An acidic protein surface poses a chemical problem for a binder. Carboxylates are well solvated, and covering them is costly unless charges or hydrogen bonds replace the displaced water. On the largely helical site considered here, they lay among tyrosines and aliphatic side chains that offered nonpolar packing. The target was the photosystem I assembly protein Ycf3 from Paramecium, possibly a single domain of it, and the binder was a nanobody.

Target sequence: MKNSVIANALNTINQFEFELEYYDSANQINPEIADYYYVKADNLENMNRFEEALEYYDSAIQKNPEKADYFIGKGICKTKILSQYFIPIKKF

Starting nanobody: QVQLVESGGGVVQPGRSLRLSCAASGSTLLARDMGWYRQAPGKQRELVASIVVINSATNYADSVKGRFTISRDNSKNTMYLQMNSLKPEDTAVYYCYAEFPLSLRFGGSGSYDYWGQGTQVTVSS

This is the structural model for those sequences.
Amino acid sequence: MKNSVIANALNTINQFEFELEYYDSANQINPEIADYYYVKADNLENMNRFEEALEYYDSAIQKNPEKADYFIGKGICKTKILSQYFIPIKKF
Amino acid sequence: QVQLVESGGGVVQPGRSLRLSCAASGSTLLARDMGWYRQAPGKQRELVASIVVINSATNYADSVKGRFTISRDNSKNTMYLQMNSLKPEDTAVYYCYAEFPLSLRFGGSGSYDYWGQGTQVTVSS
């Protein structure tokens, strides 16, 4: 499992999980830092855990409602959710 | 786009003090780690001081311990280097460094690293 492509793919997934754990710990120390919730949301979104990511985007917005990046991230994440459920509509 | 901007460099006599500042311009997340590096002519860039944002843990090069102090503003990506008892050996270009959280919407994996343009510090009699 130490070779090439499979190891790189596992390292990427492990990196996302490491970031989640890191910022869970950061939130325990500093529960009012909105950016920590945003980073968790971003990593969950890249793991295709979109509904969980939305909860953390909302947490970030609740802690600091003036940072545009949080709303942009939430908006993009919502479009990814819609794309999962969207059935292509044939042109009339 | 994030840019790190240093200020506070200059020419001073040995034994004097300088305070360097570094601020992130543009929209950014709170940094993960921040630090100061320096490069003297003909030498490799070396770590001077660093700080871990989550717990404020600091690290210093042996050559500056007890003379230099790194600090930062809470909840901001602004940091400082207080340089006391300056020596000619401290003459270098000083670079601000910051490691930011992974933001995977537009980038690859891993943390994003940013460097400032550098500010010259010259200690001469």

Residues are numbered sequentially along each chain, not by an antibody scheme. Nothing was measured in the laboratory: every structure and effect came from a computational model's assessment of the interface.

In the starting model, the nanobody's CDR1 lay against target D35, Y36 and Y38 and reached to E19. CDR2 touched target Y22, A26 and I29, while CDR3 stretched from target F16 to I76. Each mutant was compared with the baseline, the best design up to that point.

## Mutant 1: R105→G/G110→F

With the CDR3 changes R105→G/G110→F, predicted binding was much weaker. R105 had formed a salt bridge with target E45, hydrogen-bonded to Y57 and lain against G73 and I76, whereas G110 had no steady partner. The mutant could not be placed reliably on the target. Glycine could supply none of arginine's side-chain interactions, though the added phenylalanine may also have interfered.

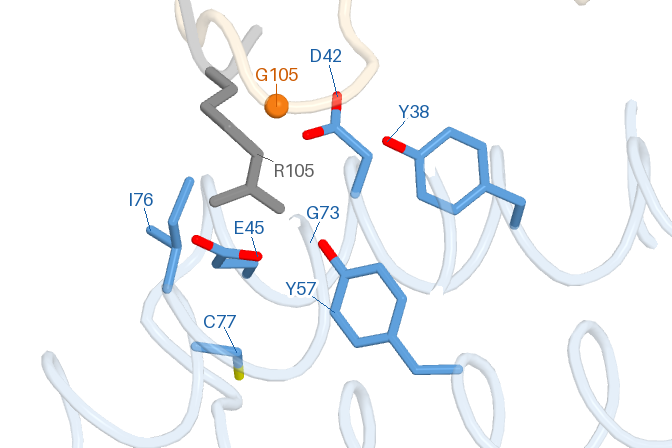
R105→G near target E45, Y57, G73 and I76, with the old side chain gray, the new one orange and target residues blue. The close-ups each come from a single predicted structure, whose polar contacts are dashed; the text counts only contacts that most of the models share.

## Mutant 2: R32→K/P101→Y

The pair R32→K/P101→Y was predicted to stabilize the complex. In CDR1, lysine kept arginine's salt bridge to target E19 and its packing on Y22, and added Y23. In CDR3, proline had rested on target Y23 and V39. Tyrosine retained both, reached E19 and hydrogen-bonded to D42 and N43, plausibly because it combines a broad ring with a polar tip.

The nanobody also shifted. Its S111 gained a hydrogen bond to target E19, while S27 and T28 lost theirs to target D69 and K67. Neither change could be credited alone, and both entered the baseline.

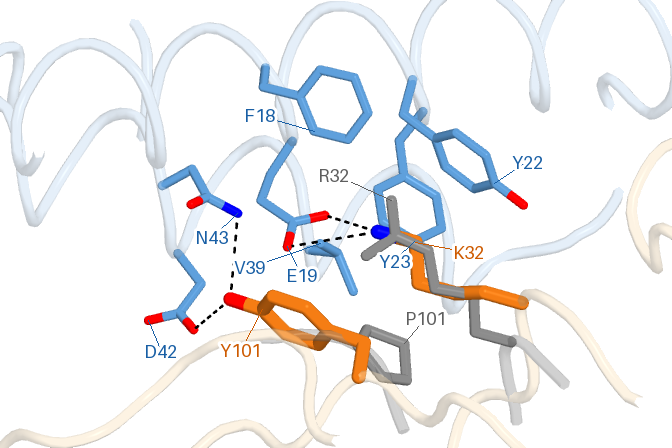
R32→K/P101→Y with target E19, Y22, Y23, V39, D42 and N43.

## Mutant 3: K32→L/R105→F

K32→L/R105→F was expected to be a much weaker binder. In the baseline, K32 paired with target E19, and R105 now paired with target D69. No dependable arrangement emerged for the mutant. Replacing both cations with hydrophobic groups probably left those carboxylates without compensation.

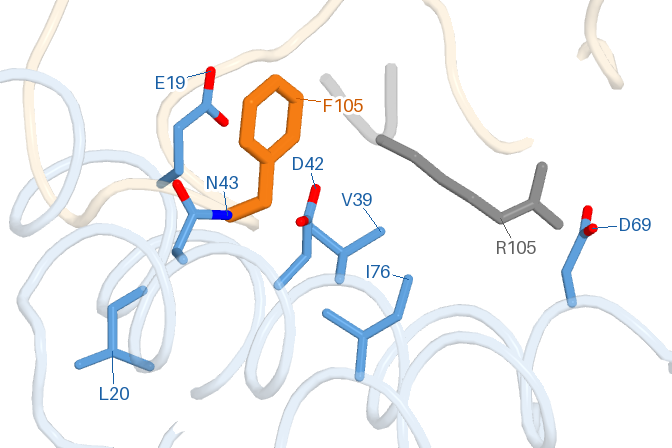
R105→F, laid onto the baseline pose, with target D42, D69 and I76.

## Mutant 4: K32→M/Y101→T

Predicted binding was far weaker for K32→M/Y101→T, and the model settled on no clear pose. Methionine resembles lysine in length but cannot form its salt bridge to target E19. Threonine has a hydroxyl, yet was probably too short to span target Y23, V39, D42 and N43 as tyrosine had.

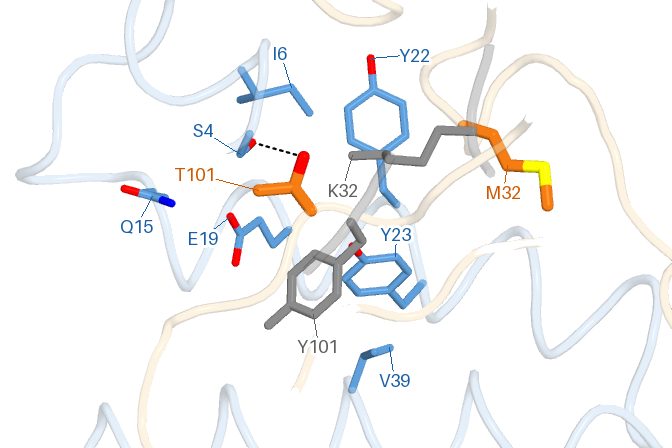
K32→M/Y101→T with target E19, Y22, Y23 and V39.

## Mutant 5: N55→R/Y101→N

N55→R/Y101→N was predicted to destabilize the complex greatly. N55, in CDR2, had only grazed target I29, so the larger known sacrifice was at 101. Asparagine can hydrogen-bond but lacks the reach and ring that had covered target Y23 and V39. With the binding mode uncertain, the arginine's role remained unknown.

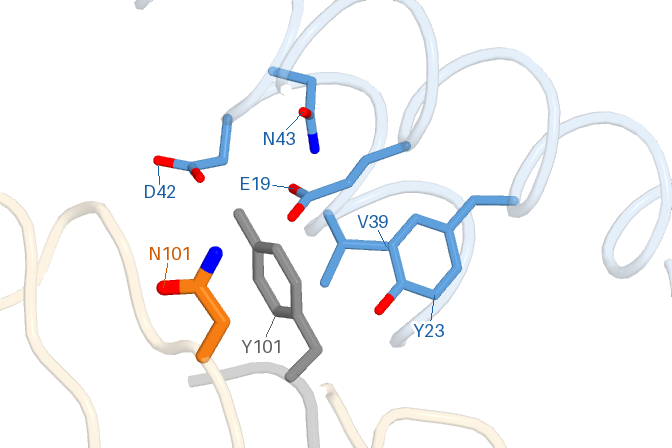
Y101→N with target E19, Y23, V39, D42 and N43.

## Mutant 6: R105→P/G110→H

The changes R105→P/G110→H gave much weaker predicted binding. Proline lost the salt bridge to target D69 and merely brushed I76. Histidine found no steady partner where glycine had lightly touched target E19. The nanobody's S103 also lost its hydrogen bond to target D42, suggesting that the disturbance spread along CDR3.

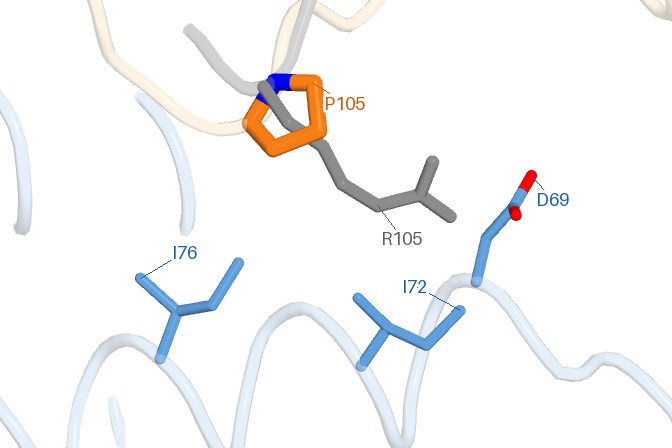
R105→P with target D69, I72 and I76.

## Mutant 7: S103→D/S109→G

A far weaker binder was expected from S103→D/S109→G. Both CDR3 serines had hydrogen-bonded to target D42. Aspartate kept the bond from 103 to target Y38 but put a negative charge beside D42, and glycine made no steady contact. The pose moved, and the nanobody's L30 left target Y23 and Y36, although CDR1 gained other contacts. Repulsion between the carboxylates was a likely contributor.

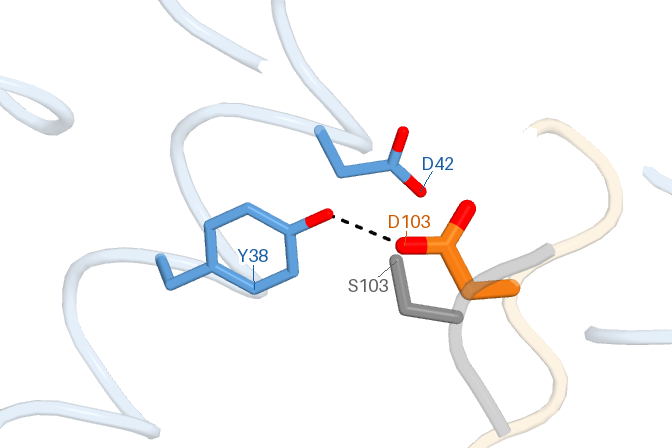
S103→D with target Y38 and D42.

## Mutant 8: Y101→E/S103→K

Y101→E/S103→K was predicted to be strongly destabilizing, and no trustworthy pose was found. Glutamate replaced a ring that had lain between target E19 and D42, where another acid would probably be repelled. Lysine might in principle have paired with D42, but it replaced a compact serine already bonded to that residue and to target Y38.

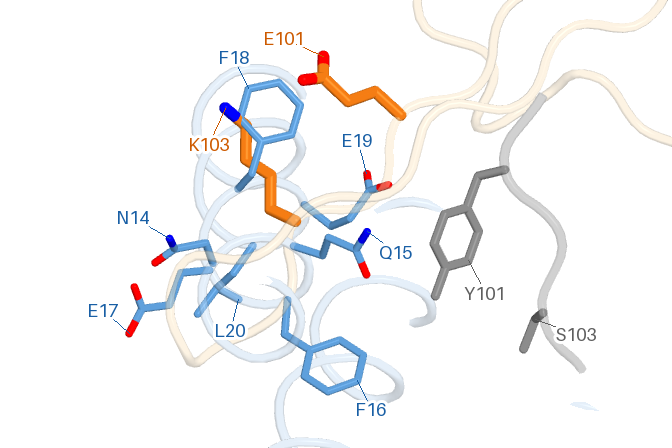
Y101→E/S103→K, laid onto the baseline pose, with target Q15, F16 and E19.

## Mutant 9: Y101→N/S111→W

For Y101→N/S111→W, predicted binding was much weaker. The changes removed both the tyrosine ring lying against target E19, Y23 and V39 and the CDR3 serine hydroxyl available to E19. The mutant's placement was unresolved. Asparagine at 101 had now fared poorly with different partners, which cast suspicion on it without clearing the bulky tryptophan.

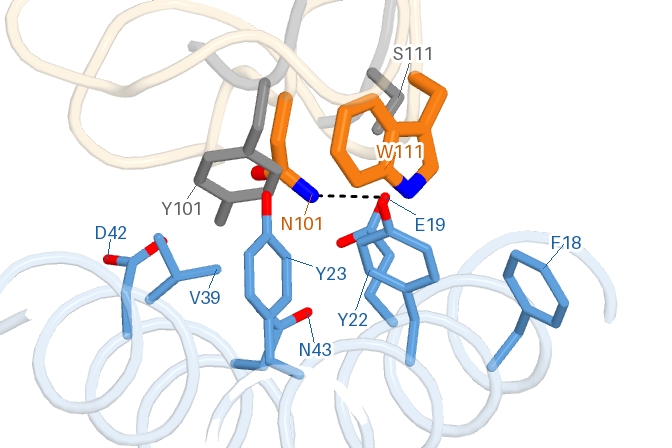
Y101→N/S111→W with target E19, Y23, V39, D42 and N43.

## Mutant 10: I54→F/S103→Y

I54→F/S103→Y was expected to be a weaker binder. In CDR2, phenylalanine preserved isoleucine's packing on target Y22, A26 and I29 and its backbone hydrogen bond to N30, while adding S25. Tyrosine at 103 still lay against target Y38 but lost serine's hydrogen bonds to Y38 and D42, and the pose shifted. The extra nonpolar contact apparently did not repay those losses.

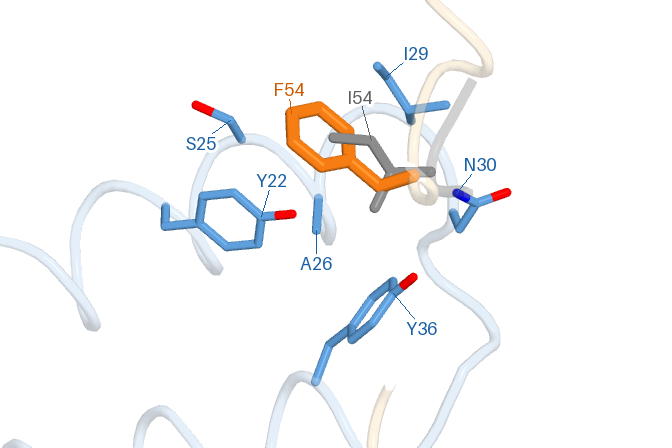
I54→F with target Y22, S25, A26, I29 and N30.

## Mutant 11: I54→V/Y101→F

Though conservative, I54→V/Y101→F was predicted to destabilize the complex severely, leaving no well-defined pose. Valine removed a carbon from the side chain facing target Y22, A26 and I29. Phenylalanine removed the hydroxyl available to target D42 and N43. That polar loss was a plausible cause, but its effect could not be separated from the trimming in CDR2.

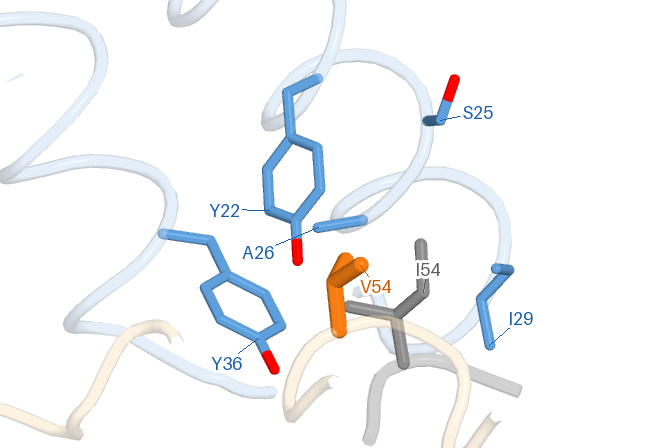
I54→V with target Y22, A26 and I29.

## Mutant 12: L30→P/S109→G

Predicted binding was stronger with L30→P/S109→G. In CDR1, proline kept leucine's packing on target D35 and Y36 but gave up Y23. Glycine surrendered serine's hydrogen bond to target D42 and only skimmed F16 and N46. The gains lay nearby: the nanobody's T28 recovered its backbone hydrogen bond to target K67, and L29 settled against target D35 and V39.

Proline restricts the backbone and may have favored this arrangement of CDR1, although S109→G could also have contributed. Its presence here made aspartate the likelier liability in mutant 7. Both changes were carried into the baseline.

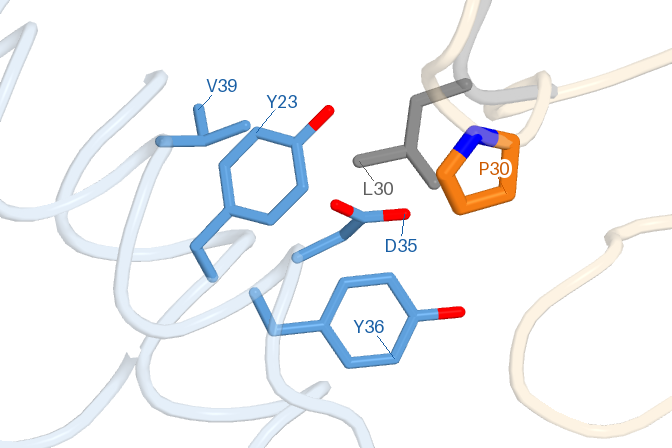
L30→P with target Y23, D35, Y36 and V39.

## Mutant 13: K32→D/Y101→K

K32→D/Y101→K gave far weaker predicted binding and no credible pose. Aspartate reversed the charge that had paired with target E19. Lysine at 101 offered a cation near the same acids, but presumably could not reproduce tyrosine's flat packing against target Y23 and V39.

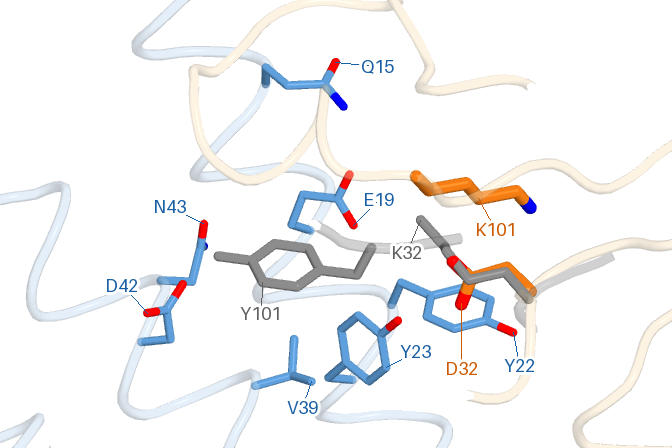
K32→D/Y101→K, laid onto the baseline pose, with target E19, Y22, Y23, V39 and D42.

## Mutant 14: K32→I/Y101→P

The combination K32→I/Y101→P was expected to bind much more weakly, and its position on the target was uncertain. Isoleucine could not maintain the salt bridge to target E19, nor proline the hydrogen bond to target D42. Proline had supported a pose in the starting design, alongside R32, so the loss of the cation may have been especially costly.

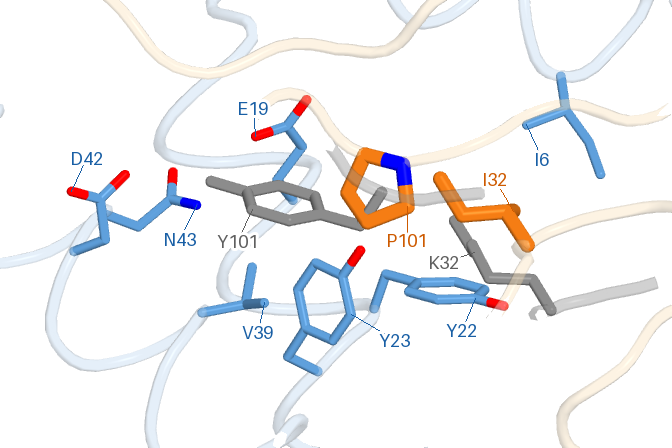
K32→I/Y101→P with target E19, Y22, Y23, V39 and D42.

## Mutant 15: K32→H/Y101→F

A large destabilization was predicted for K32→H/Y101→F, with no reliable pose to inspect. Histidine is shorter than lysine and mostly uncharged at neutral pH, making it a doubtful partner for target E19. Phenylalanine retained the ring but had no hydroxyl for target D42. Aromatic surface alone seemed insufficient at this pair of positions.

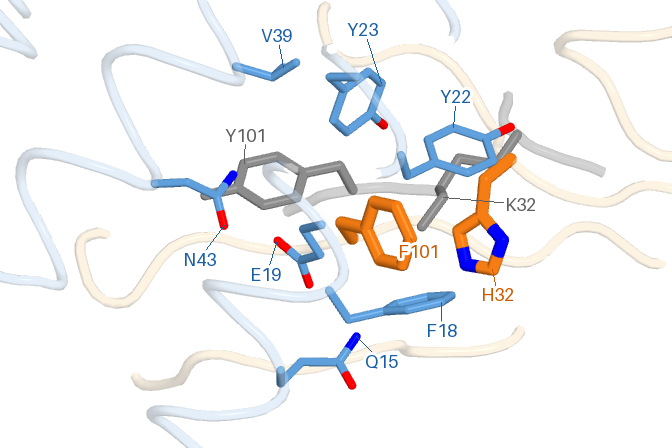
K32→H/Y101→F with target E19, Y22, Y23, V39 and N43.

## Mutant 16: Y101→F/R105→L

Y101→F/R105→L made predicted binding far weaker. In this baseline, R105 formed salt bridges with target D42 and E45, hydrogen-bonded to Y57 and rested on I76, while Y101 also bonded to D42. The model could not dock the mutant with confidence. Both replacements were nonpolar, so D42 probably lost two partners at once.

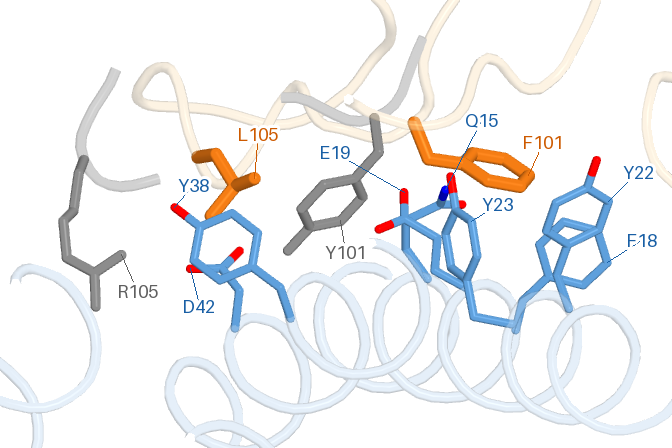
Y101→F/R105→L with target E19, Y23, Y38 and D42.

## Mutant 17: L102→V/R105→K

L102→V/R105→K was expected to be a stronger binder. Neither leucine nor valine at 102, in CDR3, had a steady target contact. Lysine preserved arginine's interactions with target D42, E45, Y57 and I76, consistent with a need for a long, positively charged side chain. The nanobody's T28 gained a hydrogen bond to target D69, while K32 lost a backbone bond to target Y22. These contacts did not clearly explain the improvement. Both changes were retained.

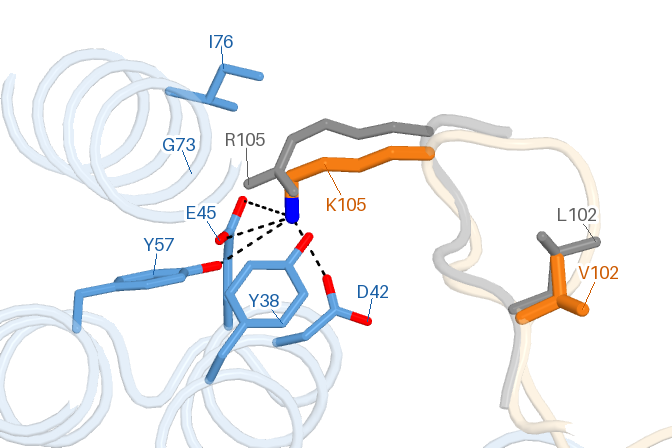
L102→V/R105→K with target D42, E45, Y57 and I76.

## What the target wanted from a binder

Mutant 17 was the best design overall. It carried L30→P/R32→K/P101→Y/L102→V/R105→K/S109→G, had a confidently modelled interface and was predicted to bind far more strongly than the starting nanobody.

Final nanobody: QVQLVESGGGVVQPGRSLRLSCAASGSTLPAKDMGWYRQAPGKQRELVASIVVINSATNYADSVKGRFTISRDNSKNTMYLQMNSLKPEDTAVYYCYAEFYVSLKFGGGGSYDYWGQGTQVTVSS

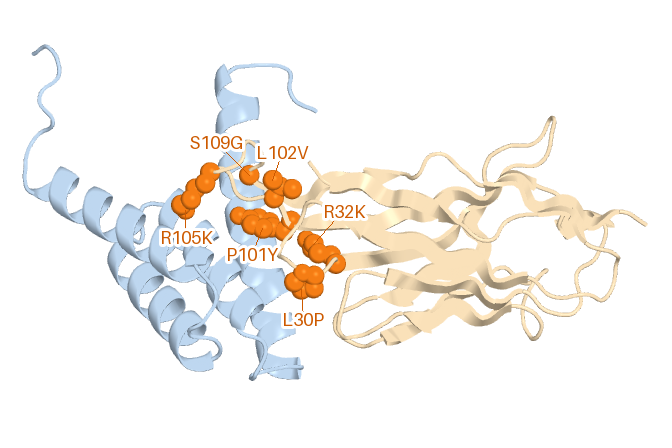
The final complex, with the target pale blue, the nanobody pale orange and the side chains that differ from the start as orange spheres.

The predictions favored long cations at nanobody positions 32 and 105, the first facing target E19 and the second D42 and E45. Lysine or arginine served at either. At 101 they favored tyrosine, with its ring against target Y23 and V39 and its hydroxyl available to D42 and N43. Small hydrogen-bonding serines suited 103 and 111, beside target D42 and E19 respectively.

Around these polar anchors, the favored design used modest nonpolar groups: L29 and P30 against target D35, I54 against target Y22, A26 and I29, and L104 against target N46. Its T28 held the edge of the site through target K67 and D69.

The predictions disfavored removing either cation, placing acids near target E19 or D42, enlarging the serines at 103 and 111, and replacing Y101, even with phenylalanine. Because every mutant carried two changes, these preferences were inferences from paired results. Together they favored a binder that covered the target's nonpolar patches while giving the neighboring carboxylates a positive charge or a hydrogen-bond donor.